The target is the potassium transporter TrkA from Bacillaceae, or possibly one domain of it.

Target sequence: MKTIVTDLPTIGKKITMVTSKNEKINLITHHTGKRDLYFSHDVDDDEADYAIELSAQDTRELGAQLLGASYQPGDTDQMKMVKGAMVLEWYTLTQNSVLVGKTLMESDIRAKTGAMVVAITRGENVIVSPSADEVLKTEDVLMVAGSRDNISSFEDWIKTQYINPNNRGV

Starting minibinder, 68 residues: RLTREEMERIAARTADALVPFFAEEHRDELARLGGSLSDEARDYLRREYTGMVMAYLDSYNERLARAN

Here is the predicted structure of the unmutated complex.
Amino acid sequence: MKTIVTDLPTIGKKITMVTSKNEKINLITHHTGKRDLYFSHDVDDDEADYAIELSAQDTRELGAQLLGASYQPGDTDQMKMVKGAMVLEWYTLTQNSVLVGKTLMESDIRAKTGAMVVAITRGENVIVSPSADEVLKTEDVLMVAGSRDNISSFEDWIKTQYINPNNRGV
Amino acid sequence: RLTREEMERIAARTADALVPFFAEEHRDELARLGGSLSDEARDYLRREYTGMVMAYLDSYNERLARAN
């Protein structure tokens, strides 16, 4: 099989594969884990005959089947629980956020939402596993992890965490 | 800009922090499923979180490098 990898800025990668039967597969690997597959019966054809979109979960299952691992001893009820169970989300603190100037402990994010701040992007630096004493600053990008419910609660809660200009003035 | 090596280290450490957090958030279900994460489940989570963090850091680096 011949393989060509092309970077697609902001999207992911395009992987062009030509099989031993001279058929073409174009695979687009998105940063989100999503996959788009395009199939052509002729290498010289610039249009796909068929296209399939795969989720990250679909991709994992298809990959296992292609390798002949359709059932593995480790494919347990725990594996069903962990697949797709935790969500990562990123949130940029603006200067109007009431969280600016608080420590992570003072922010009360985990107690209020169940979500956990697992990293902070600050300019060109990333603070991994920030301590409870870490002071939140404007333009920090918080990496927040949790269940879908935790992240939904965080998104609703964080929208209320800004300075009301009528009460505080600049 | 983060180097590739720095991004890989950050992603690995972040994923290692996420695994025990996942276990705590699902402790009741884990209790019904054998009490703790199996090696297979732990490795799956670590790989998934590493991939998610790497994708973010790649995109973040591209935005920093290409902002003109």

All structures and binding effects described here came from computational prediction, not from laboratory measurement.

## Mutant 1: positions 24 and 38

The binder received glutamine in place of Glu24, which grazed target Arg110, and valine in place of loop residue Ser38, which hydrogen-bonded to target Gln78. With these edits, predicted association seemed to hold. Gln24 made no steady contact, while Val38 kept the backbone hydrogen bond to Gln78 and traded the side-chain bond for packing, perhaps an even exchange. The starting design remained the parent sequence.

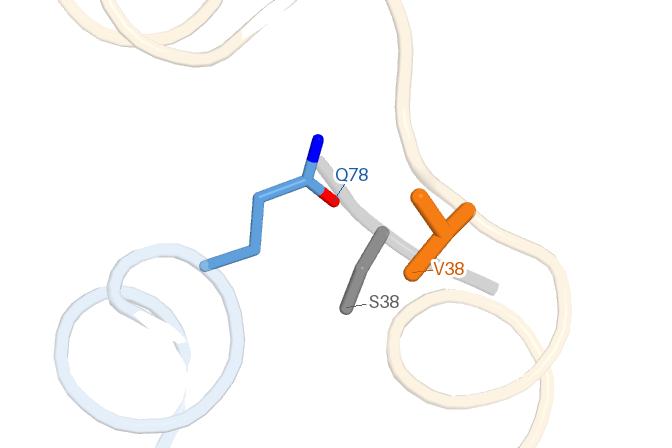
Valine (orange) in place of Ser38 (gray), beside target Gln78 (blue). Throughout, dashed lines are the polar contacts of just the one model drawn; a bond that most other predictions lack is treated as absent in the text.

## Mutant 2: positions 36 and 60

Glycine went in place of loop residue Ser36, whose backbone bonded to target Gln78, and leucine in place of Tyr60 on helix 2, which touched target Thr121 and hydrogen-bonded to the Gly123 backbone. The predicted binding outlook was positive. Gly36 kept its backbone bond, and Leu60 kept only the Thr121 contact, which binder Tyr56 now shared. Better packing there may have helped, though this pair alone could not assign credit. Both edits were carried forward.

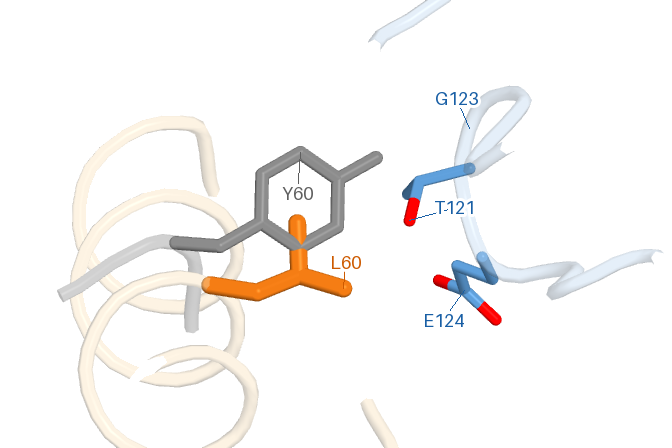
Leucine in place of Tyr60, near target Thr121, Gly123 and Glu124.

## Mutant 3: positions 36 and 44

Serine returned in place of Gly36, which bonded to target Gln78, and glutamate went in place of Tyr44, which lay against target Met79, Val82, Lys83 and Met86. Binding was expected to decrease relative to the parent sequence. Ser36 kept the backbone bond, but Glu44 missed Met86. A charged side chain plausibly covered this mostly greasy patch less well than a ring. Neither edit was kept.

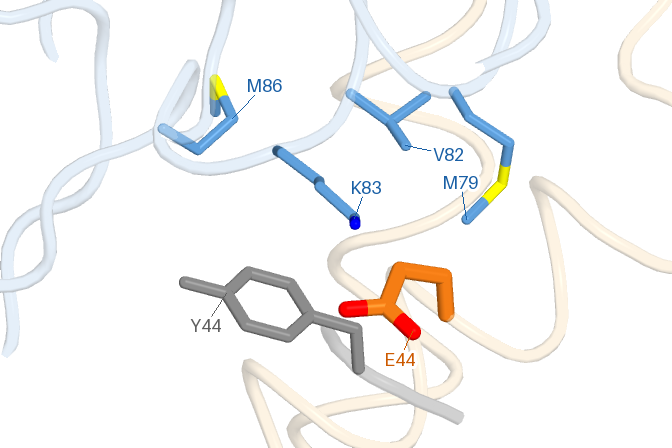
Glutamate in place of Tyr44, among target Met79, Val82, Lys83 and Met86.

## Mutant 4: position 52

On helix 2, threonine went in place of Met52, which touched target Met86 and Leu88. The swap was predicted to leave an equally good binder. Thr52 reached only Leu88, suggesting that methionine's extra length contributed little. The parent sequence stayed unchanged.

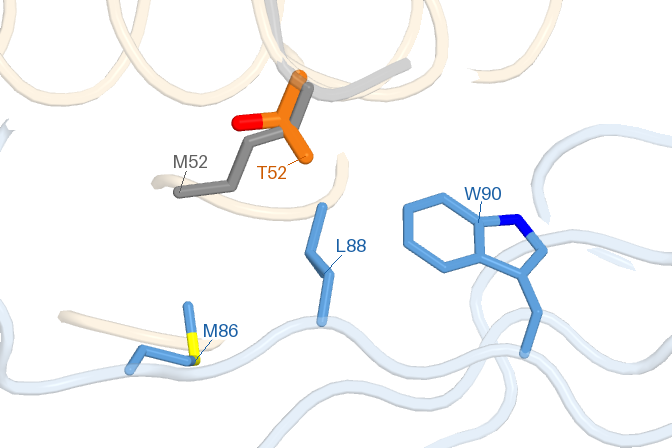
Threonine in place of Met52, near target Met86, Leu88 and Trp90.

## Mutant 5: position 56

Phenylalanine went in place of Tyr56, which nestled against target Trp90, Thr121 and Val141 and hydrogen-bonded to Thr121. Relative to the parent sequence, this made a poorer predicted binder. Phe56 kept the packing and added target Met143, but had no hydroxyl for the hydrogen bond, the likely cost. Tyrosine stayed.

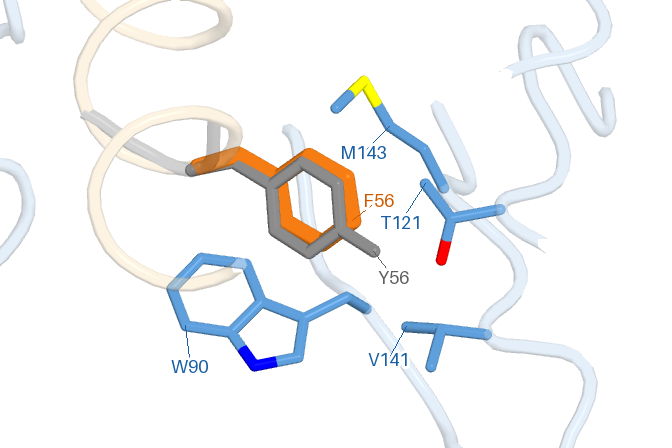
Phenylalanine in place of Tyr56, with the old binder overlaid on the new pose, near target Trp90, Thr121, Val141 and Met143.

## Mutant 6: position 64

Late in helix 2, phenylalanine went in place of Leu64, which rested on target Glu124. With this edit, modelled association seemed to deteriorate. Phe64 touched both Gly123 and Glu124 of the target, so the contacts did not explain the decline. A rigid ring may have suited this polar loop less well. Leucine was retained.

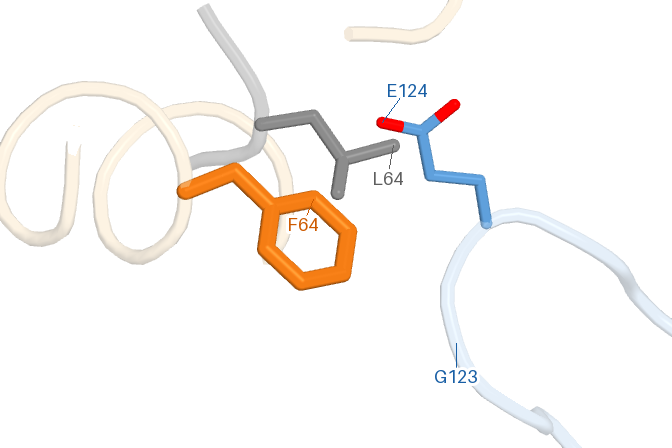
Phenylalanine in place of Leu64, beside target Gly123 and Glu124.

## Mutant 7: positions 36 and 37

The binder's loop took tyrosine in place of Gly36, backbone-bonded to target Gln78, and serine in place of Leu37, which brushed target Gln78 and Val82. The computed binding outlook was strongly negative. Tyr36 lost the bond and leaned on target Thr76 and Met79, while Ser37 had no steady contact. The pose shifted, and helix 1 lost packing against target Met81 and Gln78. Either the added ring or the missing leucine could have reshaped the loop. Both edits were dropped.

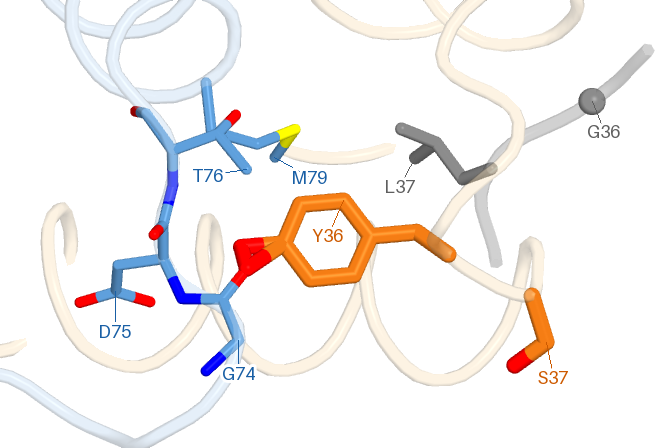
Tyrosine in place of Gly36 and serine in place of Leu37, with the old binder overlaid on the new pose, near target Thr76 and Met79.

## Mutant 8: positions 13 and 29

Helix 1 took valine in place of Arg13, which lay on target Val128, and leucine in place of Glu29, which skimmed target Met81. Binding was expected to fall far below that of the parent sequence. The binder could not be placed reliably, leaving no new contacts to interpret. Valine's low helix propensity or the loss of surface charges might have contributed. Neither edit was kept.

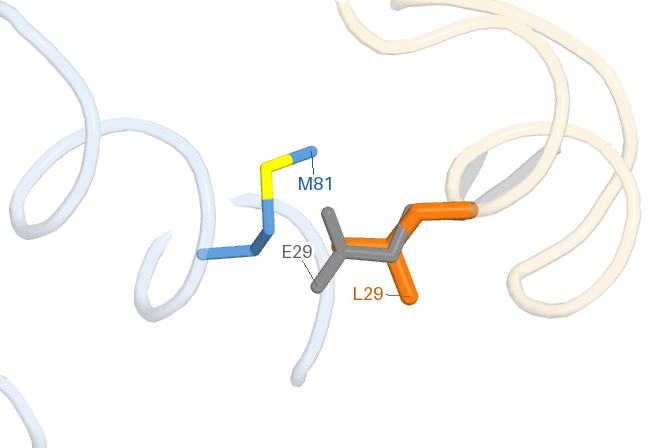
Leucine in place of Glu29, with the mutant overlaid on the earlier pose, near target Met81.

## Mutant 9: positions 2 and 33

Arginine went in place of both Leu2, which grazed target Glu124, and Leu33, which touched target Asp77 and Met81. These swaps were predicted to leave a much weaker binder. Arg2 gained packing and a hydrogen bond to the Glu124 backbone, but binder Arg1 and Leu64 lost their contacts there. Arg33 kept only Met81, forming no salt bridge with Asp77. Disruption at either site could have been responsible, and both leucines stayed.

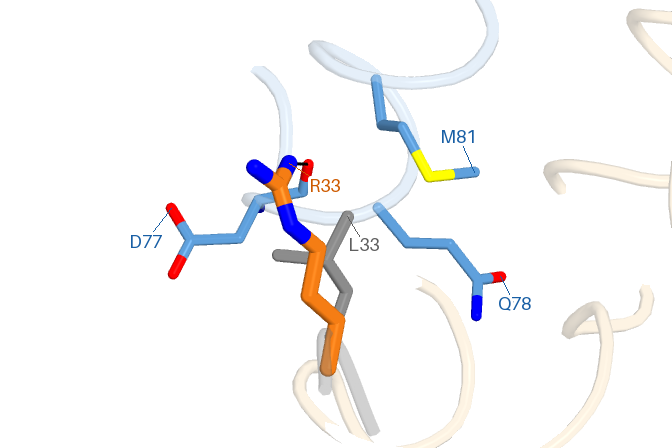
Arginine in place of Leu33, near target Asp77, Gln78 and Met81.

## Mutant 10: position 56

Leucine went in place of Tyr56, the ring touching target Trp90 and Val141 and hydrogen-bonding to Thr121. Compared with the parent sequence, this made a far poorer predicted binder. Leu56 contacted target Leu88, Glu89, Trp90 and Met143, abandoning Thr121 and Val141. Alongside phenylalanine's smaller decline, this suggested that both the ring's reach and its hydroxyl mattered. The edit was discarded.

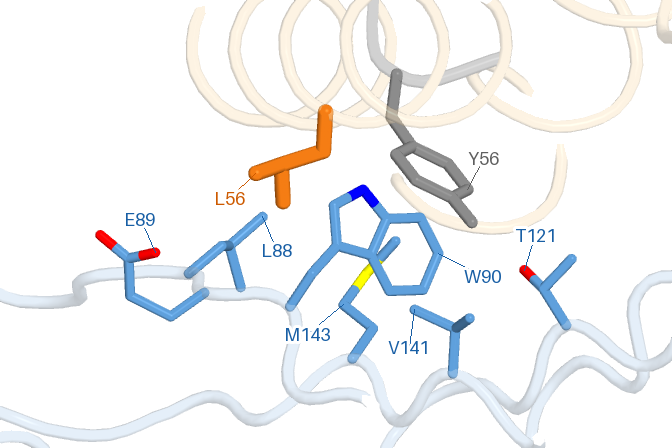
Leucine in place of Tyr56, among target Leu88, Glu89, Trp90, Thr121, Val141 and Met143.

## Mutant 11: position 40

Early in helix 2, phenylalanine went in place of Glu40, which touched target Met79. With this edit, predicted association appeared to weaken. Phe40 kept Met79 and also reached target Ala64, Leu67, Tyr71 and Asp75, so a wider footprint was no guarantee of improvement. Binder Tyr56 lost packing against target Thr121, but that had also happened without penalty in mutant 4, leaving the cause unclear. Glutamate stayed.

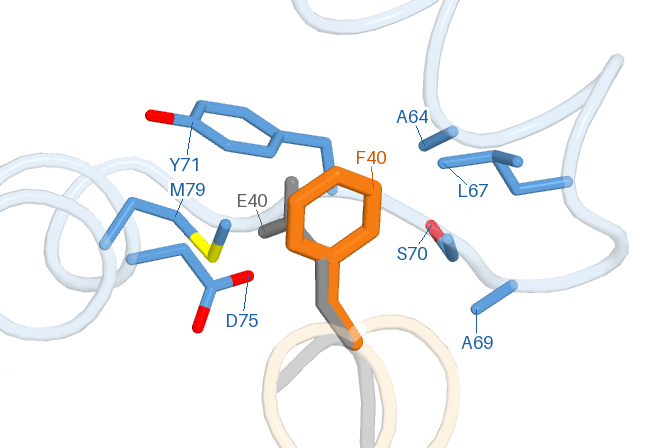
Phenylalanine in place of Glu40, with the old binder overlaid on the new pose, near target Ala64, Leu67, Tyr71, Asp75 and Met79.

## Mutant 12: positions 36 and 52

Glutamate went in place of Gly36, bonded to target Gln78, and threonine in place of Met52, which touched target Met86 and Leu88. The predicted binding outlook was neutral. Glu36 preserved the backbone bond. Thr52 kept Leu88, touched target Trp90 and hydrogen-bonded to target Arg60, with no net benefit. Both positions seemed fairly tolerant, and the parent sequence stood.

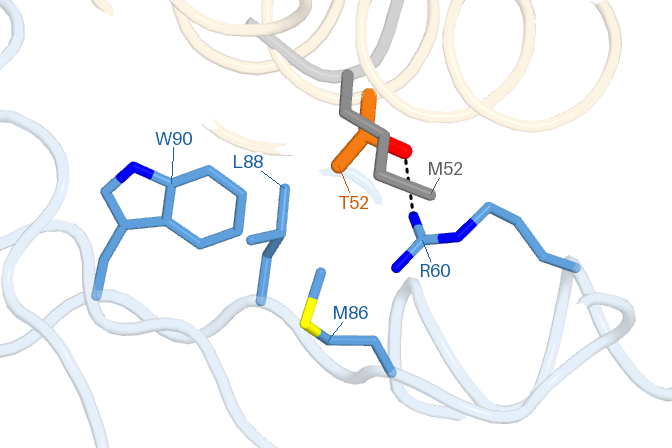
Threonine in place of Met52, near target Arg60, Met86, Leu88 and Trp90.

## Mutant 13: position 60

Tyrosine returned in place of Leu60, which sat against target Thr121. Binding was expected to decrease from the level of the parent sequence. Tyr60 regained its bond to the target's Gly123 backbone, but binder Tyr56 and Leu64 lost packing against target Thr121 and Glu124, respectively. The larger ring may have crowded its neighbors. This reversion isolated leucine as a contributor to mutant 2's predicted gain, and leucine stayed.

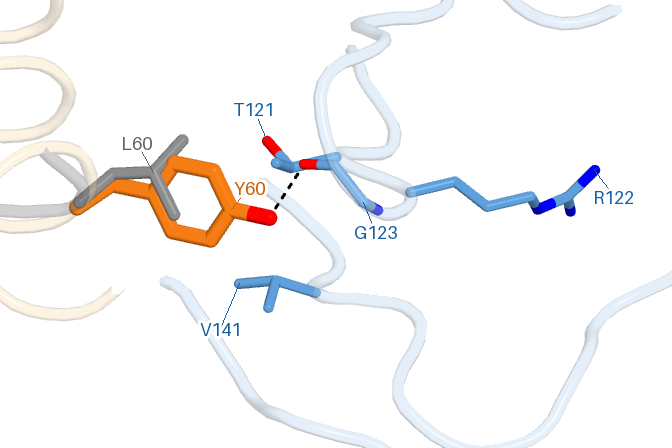
Tyrosine in place of Leu60, with the old binder overlaid on the new pose, near target Thr121 and Gly123.

## Mutant 14: positions 21 and 48

Tyrosine went in place of Phe21, seated among target Arg110, Met116, Ala145 and Gly146, and isoleucine in place of Glu48, which touched target Met86. The swaps left a much weaker binder in the prediction. Tyr21 traded Gly146 for Met86 and hydrogen-bonded to the target backbone at Gly114 and Ala145, while Ile48 made no steady contact. Burying a hydroxyl may have cost more than those bonds returned, although Ile48 could equally have been responsible. Neither edit was kept.

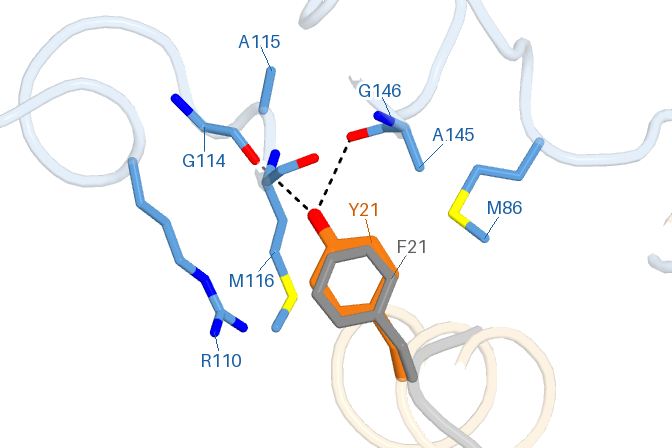
Tyrosine in place of Phe21, among target Met86, Arg110, Gly114, Met116 and Ala145.

## Mutant 15: position 25

On helix 1, leucine went in place of Glu25, which formed a salt bridge with target Arg110. Relative to the parent sequence, this made a better predicted binder. Leu25 settled against target Gly146 and Ser147, while binder Glu24 took over the salt bridge. The binder apparently gained packing without giving up the charge pair. Leu25 joined the parent sequence.

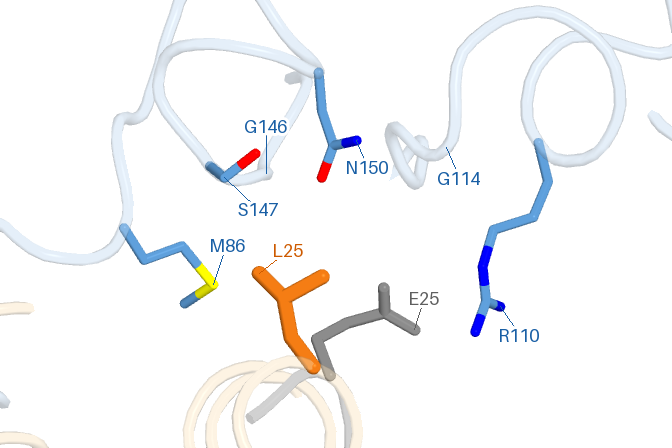
Leucine in place of Glu25, near target Met86, Arg110, Gly146 and Ser147.

## Mutant 16: position 36

The only edit was glutamate in place of Gly36, whose backbone bonded to target Gln78. With it, modelled association seemed to hold steady. Glu36 made the same bond and nothing more, consistent with a position working through its backbone. Glycine stayed.

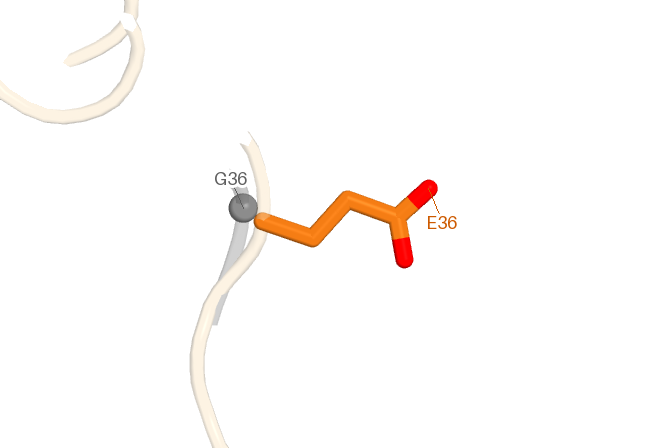
Glutamate in place of Gly36, with no target residue near enough to be drawn.

## Mutant 17: positions 52 and 58

Threonine went in place of Met52, now touching only target Leu88, and glutamate in place of Asp58, which had no steady target contact. The computed binding outlook was positive. Thr52 still touched Leu88 and Glu58 stayed off the interface, so the contacts offered no explanation. Glutamate favors helices more than aspartate does and may have steadied helix 2, but it was never tested alone. Both edits were carried forward.

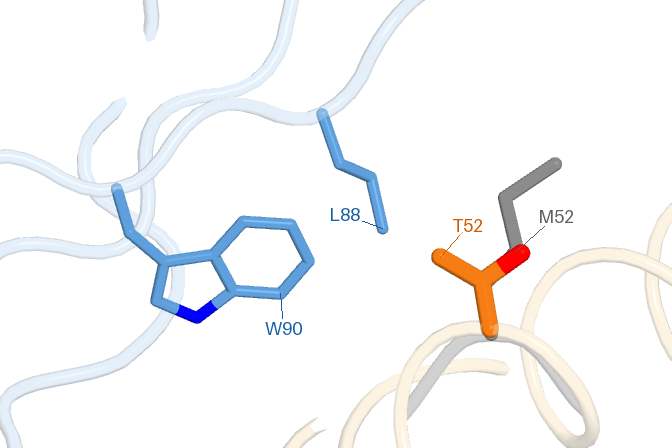
Threonine in place of Met52, beside target Leu88 and Trp90.

## The resulting design

Mutant 17 was the best overall and was predicted to bind far better than the start. It carried Leu25, Gly36, Thr52, Glu58 and Leu60.

Final sequence: RLTREEMERIAARTADALVPFFAELHRDELARLGGGLSDEARDYLRREYTGTVMAYLESLNERLARAN

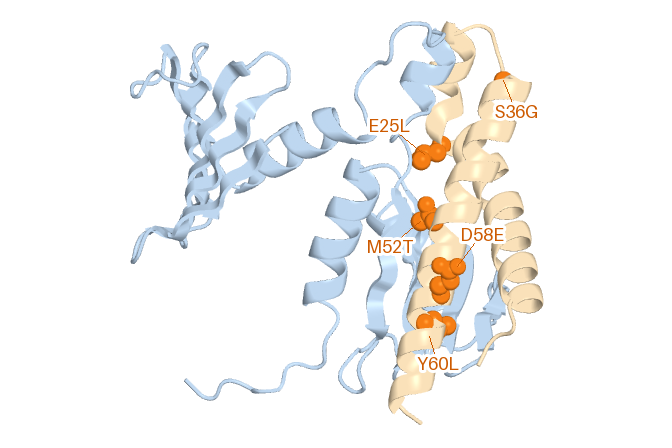
The final complex, with the target pale blue, the binder pale orange and side chains differing from the start as orange spheres.

## What the predictions favored

The predictions favored a largely hydrophobic binder face with a few polar anchors. On helix 1, Leu18, Phe21, Phe22 and Leu25 gathered around target Met86, while Leu30 and Leu33 covered target Met81 and acidic Glu24 paired with target Arg110. The binder's loop held target Gln78 through backbone bonds at positions 36 and 38, with glycine or glutamate serving equally at 36. On helix 2, aromatic Tyr44 covered target Met79, Val82 and Lys83.

Single edits gave the clearest preferences: tyrosine at binder position 56, for its ring against target Trp90 and its bond to Thr121; leucine over glutamate at 25; and leucine over the aromatics tried at 60 and 64. Position 52 accepted methionine or threonine.

The predictions also argued against phenylalanine at 40. Less certainly, because these edits came in pairs, they disfavored charges at 33 and 44, tyrosine at 21 or 36, and replacing both Arg13 and Glu29 with hydrophobic residues. Extra contacts often accompanied weaker predicted binding, so the favored approach was to add packing while preserving the existing anchors.